Side-chain changes in a minibinder for GrlR

The target, the type III secretion negative regulator GrlR: MTIRNGLYHIRIEMLDAVQGGNQGVMVLRDGTMRGGDSFFFAYGSYTSADGKWKGELTNEEHSPSFDERPVWGRKVVTIGFSGTYTDDTAYGEGIALAGKQSIRFKGNLRLLVPD

The starting binder, 77 residues long: SKEEREVRRKVKDHLELYEHFFNAKITKSKVESIEKVEKPDGTEFHVIVRIIYYKLAKGPGFPPGQEQPREIQILIQ

Backbone model:
């Protein structure tokens, strides 16, 4: 069984010495990811089987914040991840490349609206 | 030193995760610098690493990427 298609809430937390996090929404559909938040949009792909998933995601700025810099500090962030999923949740961990920084992170997804 | 050896080990672990998460092969790596930073909640290290890597082939008809350099910063506690 693959991960369910639908609209998910997503929460990202940085690891190691890096402070920060973010929340948004993500549509998962048949191996594609599309989503965003107030300042970034995201697109990518994944594979899933037997409760495990792995993918890549690109996060790009669509709107400048009213403050100096967004959480990522860069216009483009490249993300690689893998993890597990249940019927209505998913968990991932991976690395985000933001400028020169290579940052470990964790992410949690919660199904909001199934297809 | 023991401290430096442990930092270098953690860098190696991070690079293995990099390969895993980005479906890549790192063919060369070099720690360019290690900066020790003392903070109220502990010591952290800011490590600059230069790597040479390529993306692995995605399957038949999708050849692997070309080798390319990258400089990355890794933060270690």
């Amino acid at each position: 069984m693959t991960i369910r298609n639908g609209l998910y809430h997503i929460r990202i937390e940085m690891l190691d010495a890096v402070q920060g996090g973010n929340q948004g929404v993500m549509v998962l559909r048949d191996g594609t990811m599309r989503g965003g938040d107030s300042f970034f949009f995201a697109y990518g792909s994944y594979t899933s089987a037997d409760g495990k998933w792995k993918g890549e995601l690109t996060n790009e700025e669509h709107s400048p914040s009213f403050d100096e810099r967004p959480v990522w500090g860069r216009k483009v962030v490249t993300i690689g991840f893998s993890g597990t999923y249940t019927d209505d949740t998913a968990y991932g961990e991976g690395i985000a490349l933001a400028g020169k920084q290579s940052i470990r992170f964790k992410g949690n997804l919660r199904l909001l609206v199934p297809d | 030193s023991k401290e430096e050896r442990e930092v270098r080990r953690k860098v190696k672990d991070h690079l293995e995760l990099y390969e895993h998460f980005f479906n890549a092969k790192i063919t060369k790596s070099k720690v360019e610098s290690i900066e020790k930073v003392e903070k109220p909640d502990g010591t952290e290290f800011h490590v600059i690493v230069r790597i040479i890597y390529y993306k692995l082939a995605k399957g038949p008809g999708f050849p692997p990427g070309q080798e390319q350099p990258r400089e990355i910063q890794i933060l270690i506690q």

The site lay across target strands and adjoining loops. The binder's first helix covered a patch around target Gly80, Ile95 and Leu97, flanked by target Lys54, Glu56 and Arg104. Its third strand paired with the backbone of target Lys100 and Ser102 and led toward the target loop from Asp16 to Val18.

All structures and binding effects described here were predicted, and none was measured. Each step made one change to the parent, meaning the best binder up to that point.

1. Leucine 75, which rested against target Val18 from the binder's third strand, was changed to threonine. What this did to predicted binding was strengthen it, and the variant became the parent. Thr75 kept the same contact, so the interface offered no clear explanation, though threonine's preference for strands may have helped.

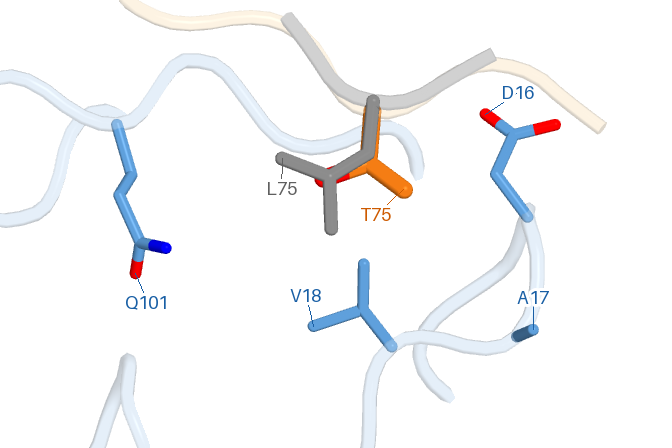
Leucine 75 (gray) to threonine (orange), with target Asp16, Ala17, Val18 and Gln101 in blue. Here and below, any dashes link polar atoms that lie close in one sampled model; the text follows the consensus of the predictions, so the two can differ.

2. Glutamine 77, the binder's last residue, lay against target Asp16 and Ala17 and was changed to tyrosine. With tyrosine in place, the binder was predicted to underperform the parent badly. Tyr77 hydrogen-bonded to the backbone of both residues, but binder Thr75 left target Val18. The bulky ring may have unsettled this end of the chain.

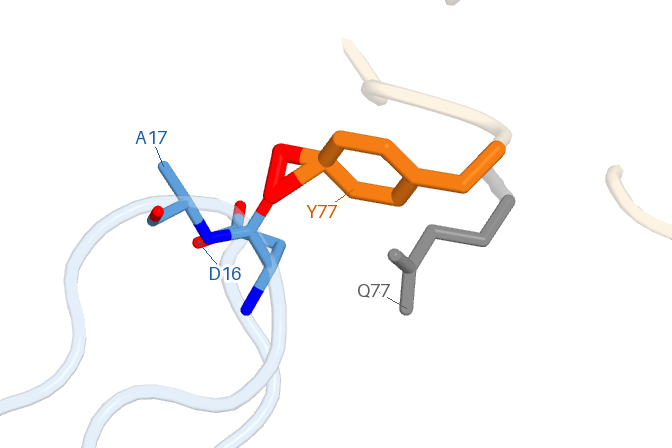
Glutamine 77 to tyrosine, beside target Asp16 and Ala17.

3. Isoleucine 74, a third-strand residue that only grazed target Ser102, was changed to serine. When this was introduced into the parent, modelled binding was greatly weakened. Ser74 grazed the same residue, while the binder gained contacts with target Gly99 and Lys100 and lost that with Val18. Isoleucine may have mattered mainly in supporting the binder's own fold.

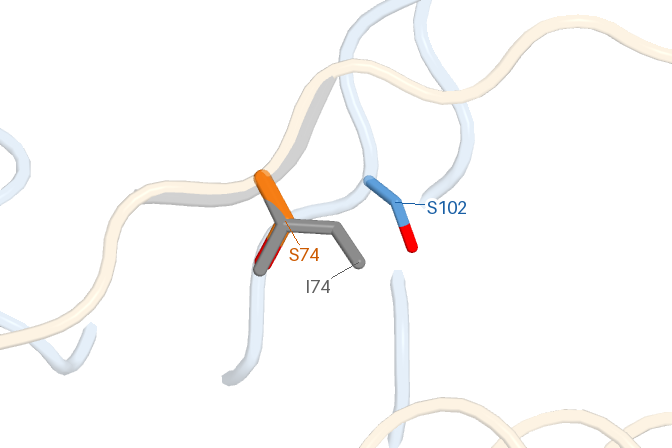
Isoleucine 74 to serine, near target Ser102.

4. Histidine 14, in the first helix, touched target Ile95 and hydrogen-bonded to target Ser102. The histidine 14 to glutamate variant lost much of its predicted affinity. Glu14 merely brushed target Ile95 and Arg104, and binder Ile72, Thr75 and Gln77 also lost contacts. The ring and its hydrogen bond probably helped seat helix and strand together.

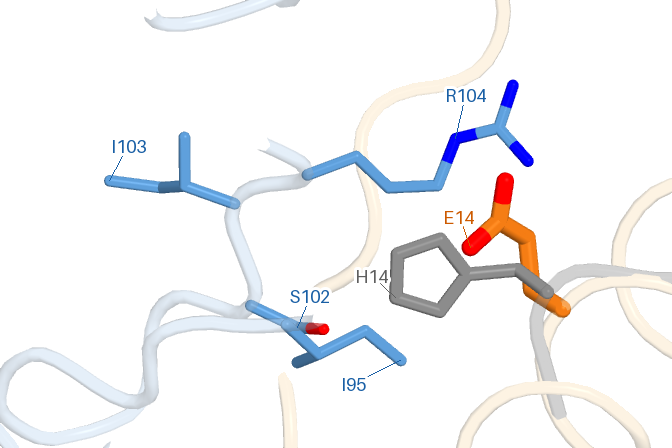
Histidine 14 to glutamate, with target Ile95, Ser102, Ile103 and Arg104.

5. Phenylalanine 22, which reached from the helix across target Thr78, Ile79, Gly80, Ile95 and Leu97, was changed to valine. The expected effect was that binding got far weaker. Val22 kept only a glancing contact with target Leu97, the binder shifted, and its Lys55 lost a salt bridge to target Glu56. Valine was presumably too small to cover this largely nonpolar patch.

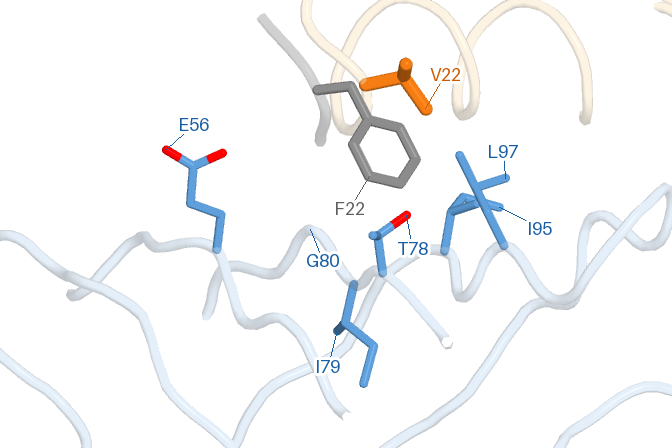
Phenylalanine 22 to valine, with target Glu56, Thr78, Ile79, Gly80, Ile95 and Leu97.

6. Glutamine 77, at the binder's tip against target Asp16 and Ala17, was changed to phenylalanine. The variant's computed binding fell far below the parent's. Phe77 kept both contacts, but binder Thr75 again came off target Val18. The similar results with tyrosine and phenylalanine suggested that the aromatic ring itself suited this position poorly.

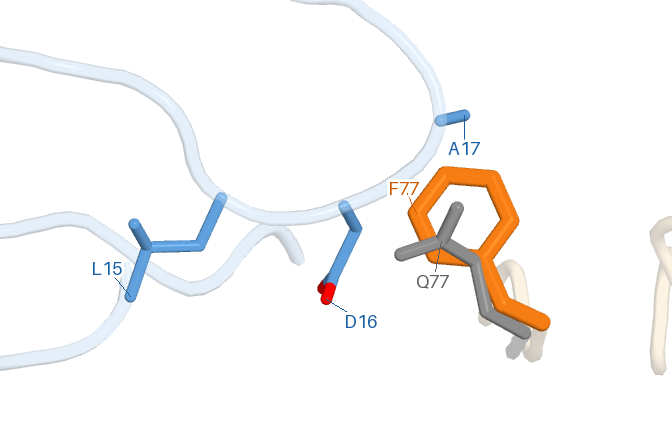
Glutamine 77 to phenylalanine, beside target Leu15, Asp16 and Ala17.

7. Asparagine 23, in the loop after the helix, had no lasting target contact and was changed to aspartate. The change strengthened predicted binding and was carried forward. Asp23 formed a salt bridge with target Lys54, an attraction that apparently outweighed repulsion from nearby target Glu56.

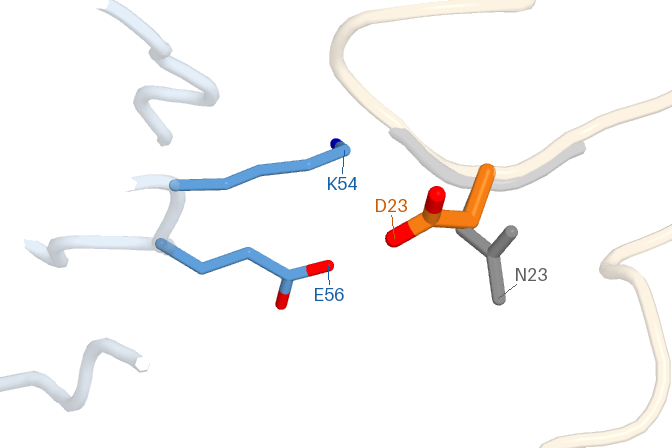
Asparagine 23 to aspartate, with target Lys54 and Glu56.

8. Histidine 46, on the second strand and clear of the target, was changed to leucine. With leucine in place, the binder appeared to match the parent in predicted affinity, and the parent was kept. Leu46 made no stable target contact either, which probably explained the tie.

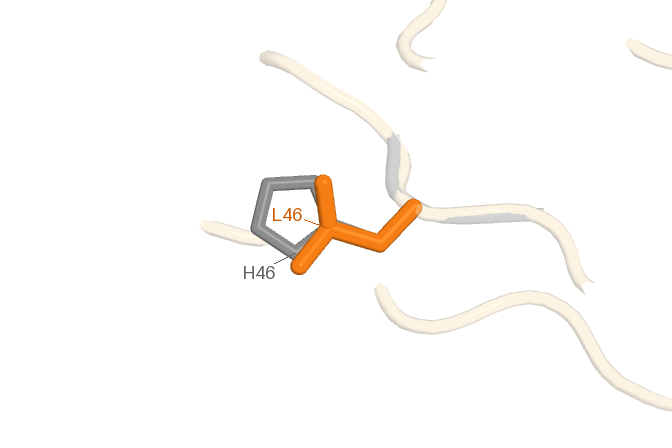
Histidine 46 to leucine, with no target residue close enough to show.

9. Aspartate 23, the loop residue paired with target Lys54, was changed to valine. When valine entered the parent, computed binding was weakened. Val23 scarcely reached that lysine, and the backbone hydrogen bond linking binder His20 to it also disappeared. This supported the idea that the negative charge was useful here.

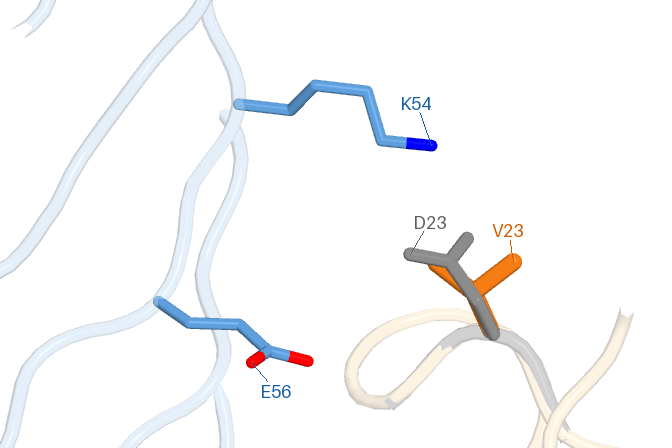
Aspartate 23 to valine, with target Lys54 and Glu56.

10. Glutamine 73, whose third-strand backbone hydrogen-bonded to that of target Lys100 and Ser102, was changed to glutamate. The variant kept its predicted affinity and did not replace the parent. Glu73 preserved the pairing, which presumably depended little on the side chain.

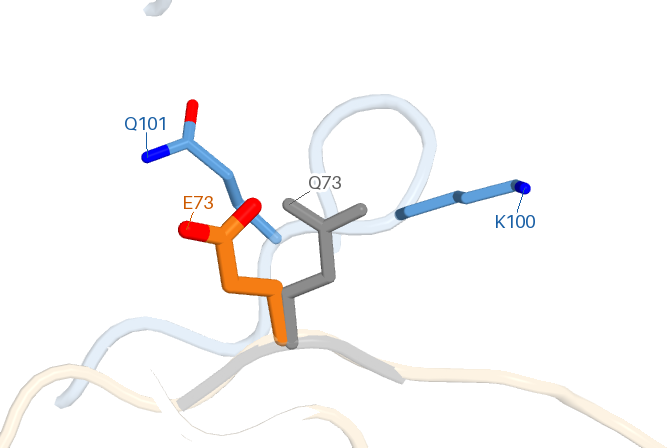
Glutamine 73 to glutamate, beside target Lys100 and Gln101.

11. Isoleucine 72, which sat against target Ser102 from the same strand, was changed to glutamine. The predicted effect was much weaker binding. Gln72 only skimmed target Leu97. Binder Gln73 lost its backbone pairing and Glu71 its salt bridge to target Lys100, whose backbone now paired with binder Thr75. Losing the nonpolar side chain seemed to let the strand slip out of register.

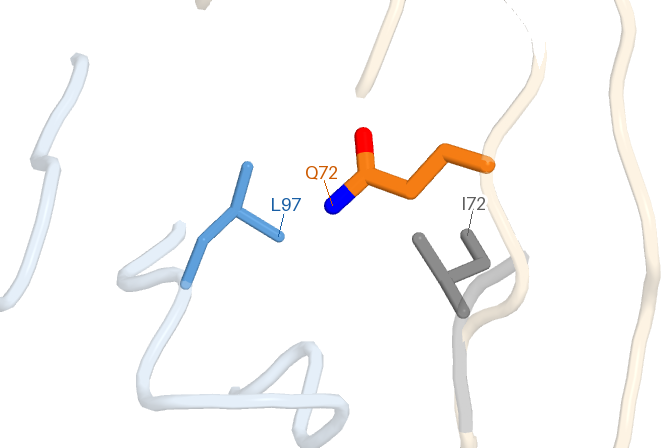
Isoleucine 72 to glutamine near target Leu97, with the old binder overlaid on the new pose.

12. Arginine 70, a third-strand residue in faint contact with target Leu97, was changed to serine. The variant's modelled binding paralleled that of the parent, which stayed. Ser70 had no persistent target contact, suggesting that the arginine had contributed little.

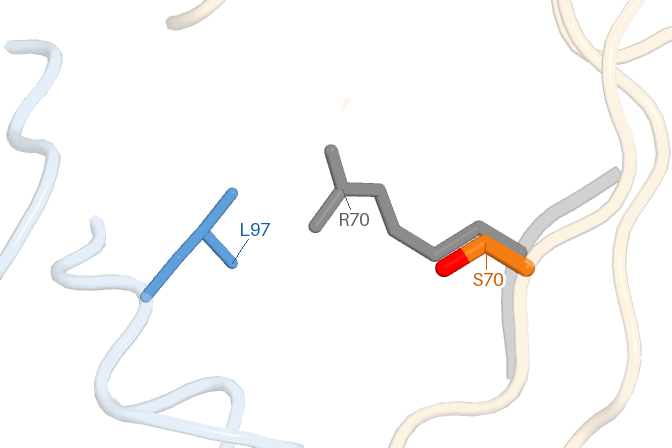
Arginine 70 to serine, near target Leu97.

13. Leucine 17, which brushed target Ile95 and Arg104 from the helix, was changed to glutamate. This left predicted binding about as it was, and leucine was retained. Glu17 made a salt bridge with target Arg104, while binder Thr75 lost touch with target Val18. The cost of drawing charges out of water may have offset the new pairing.

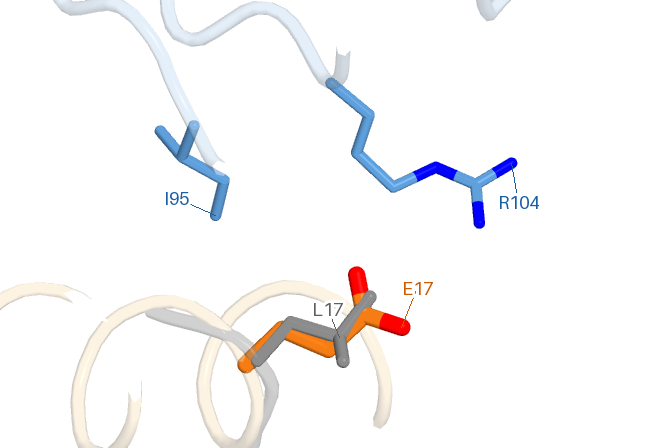
Leucine 17 to glutamate, with target Ile95 and Arg104.

14. Phenylalanine 21, a helix residue covering target Gly80, Phe81, Glu93, Gly94 and Ile95, was changed to valine. With valine in place, the binder was predicted to outbind the parent, and it became the new one. Val21 touched only target Gly80 and Phe81, but binder Leu17 now settled onto target Gly94, Ile95 and Arg104. The ring may have been holding that part of the helix off the surface.

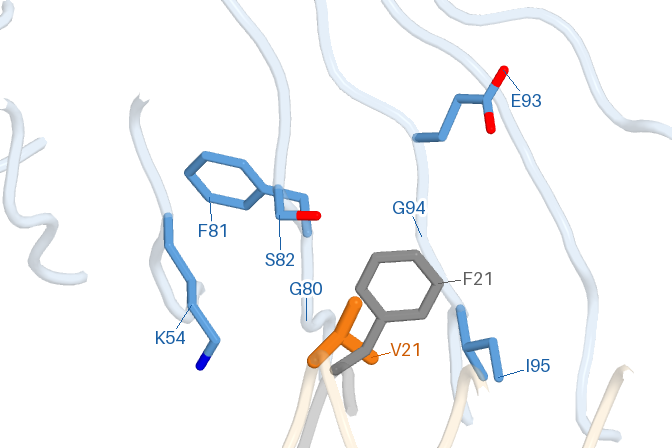
Phenylalanine 21 to valine, with target residues including Gly80, Phe81, Glu93, Gly94 and Ile95.

15. Tyrosine 18, which leaned from the helix onto target Ile95 and Leu97, was changed to phenylalanine. When this was introduced, predicted binding was essentially unchanged, and the parent stood. Phe18 held only the Leu97 contact, and binder Phe22 gained one with target Glu56. The hydroxyl appeared dispensable.

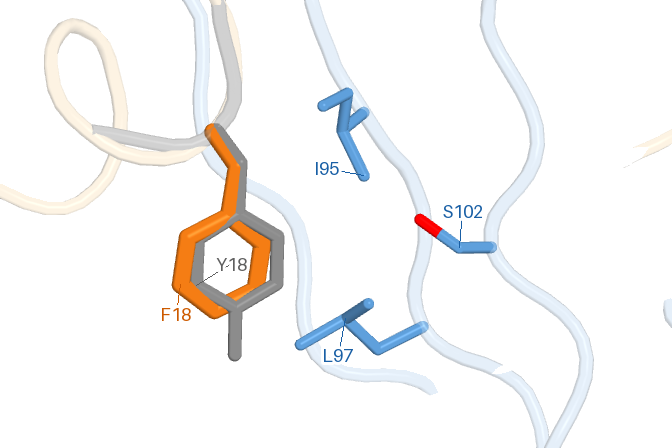
Tyrosine 18 to phenylalanine, with target Ile95, Leu97 and Ser102.

16. Tyrosine 18, still against target Ile95 and Leu97, was changed to isoleucine. The variant kept its computed affinity but was not carried forward. Ile18 held the Ile95 contact, while binder His14, Val21 and Phe22 gained contacts with target Ser102, Ile95 and Glu56, respectively. A sizeable nonpolar side chain seemed sufficient, with or without a ring.

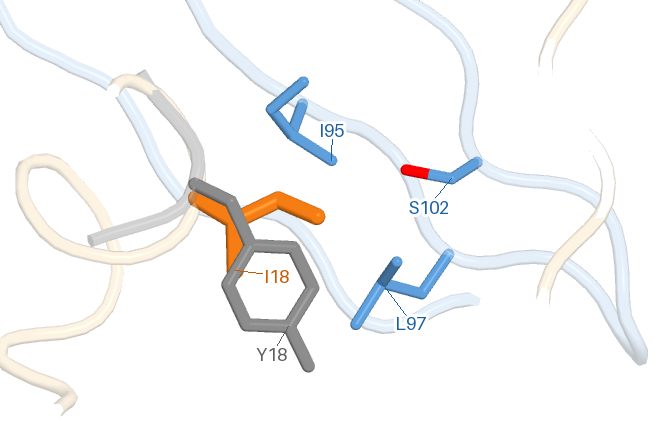
Tyrosine 18 to isoleucine, with target Ile95, Leu97 and Ser102.

17. Leucine 17, now lying on target Gly94, Ile95 and Arg104, was changed to alanine. The expected effect was that binding got weaker. Ala17 hardly reached target Ile95, binder His14 traded that residue for target Arg104, and binder Thr75 left target Val18. Alanine probably lacked the reach of leucine or glutamate, although glutamate had been tried only alongside binder Phe21.

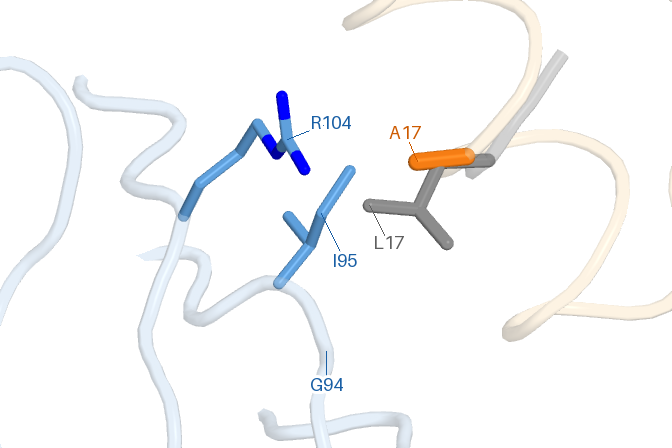
Leucine 17 to alanine, with target Gly94, Ile95 and Arg104.

18. Phenylalanine 22, spanning target Ile79, Gly80, Ile95 and Leu97 at the helix's end, was changed to isoleucine. The variant's predicted binding fell far short of the parent's. It could not be placed reliably on the target, so its contacts were unknown. Together with the valine result, this suggested that a branched aliphatic side chain could not replace the broad, flat ring.

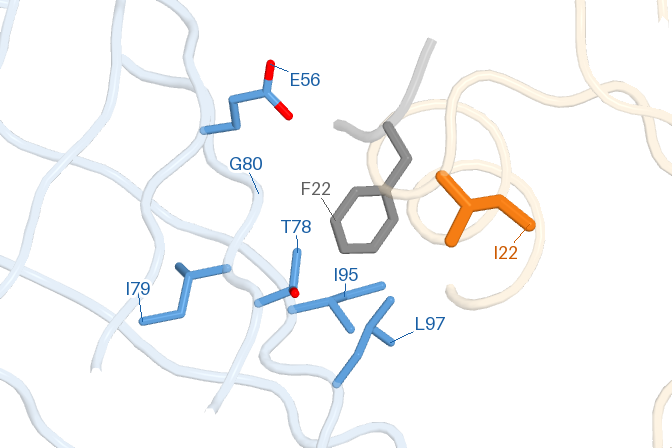
Phenylalanine 22 to isoleucine, with target Glu56, Thr78, Ile79, Gly80, Ile95 and Leu97.

The best design came from step 14 and combined leucine 75 to threonine, asparagine 23 to aspartate and phenylalanine 21 to valine. It was predicted to bind far better than the starting binder, and its interface was modelled with confidence.

Its sequence: SKEEREVRRKVKDHLELYEHVFDAKITKSKVESIEKVEKPDGTEFHVIVRIIYYKLAKGPGFPPGQEQPREIQITIQ

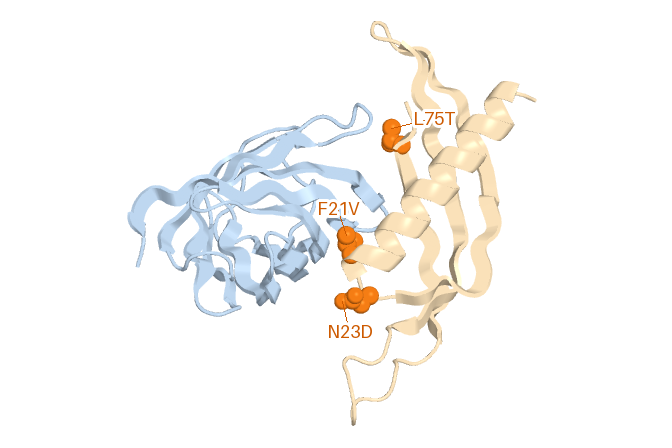
The final complex, with the target in pale blue, the binder in pale orange and the side chains that differ from the start as orange spheres.

On the binder's helix, the predictions favored phenylalanine at 22 over target Gly80, Ile95 and Leu97, and histidine at 14 hydrogen-bonding to target Ser102. They preferred compact valine to phenylalanine at 21, together with a side chain at 17 long enough to reach the target, such as leucine. Position 18 accepted tyrosine, phenylalanine or isoleucine. Just past the helix, they favored aspartate at 23 facing target Lys54.

Along the binder's third strand and tip, they favored backbone pairing between position 73 and target Lys100 and Ser102, with isoleucines at 72 and 74, threonine at 75 and glutamine at 77. Binder positions 46, 70 and 73 each tolerated the one change tried. The choices to avoid, on these predictions, were glutamate at 14, alanine at 17, valine or isoleucine at 22, loss of the charge at 23, polar replacements at 72 or 74, and aromatic rings at 77.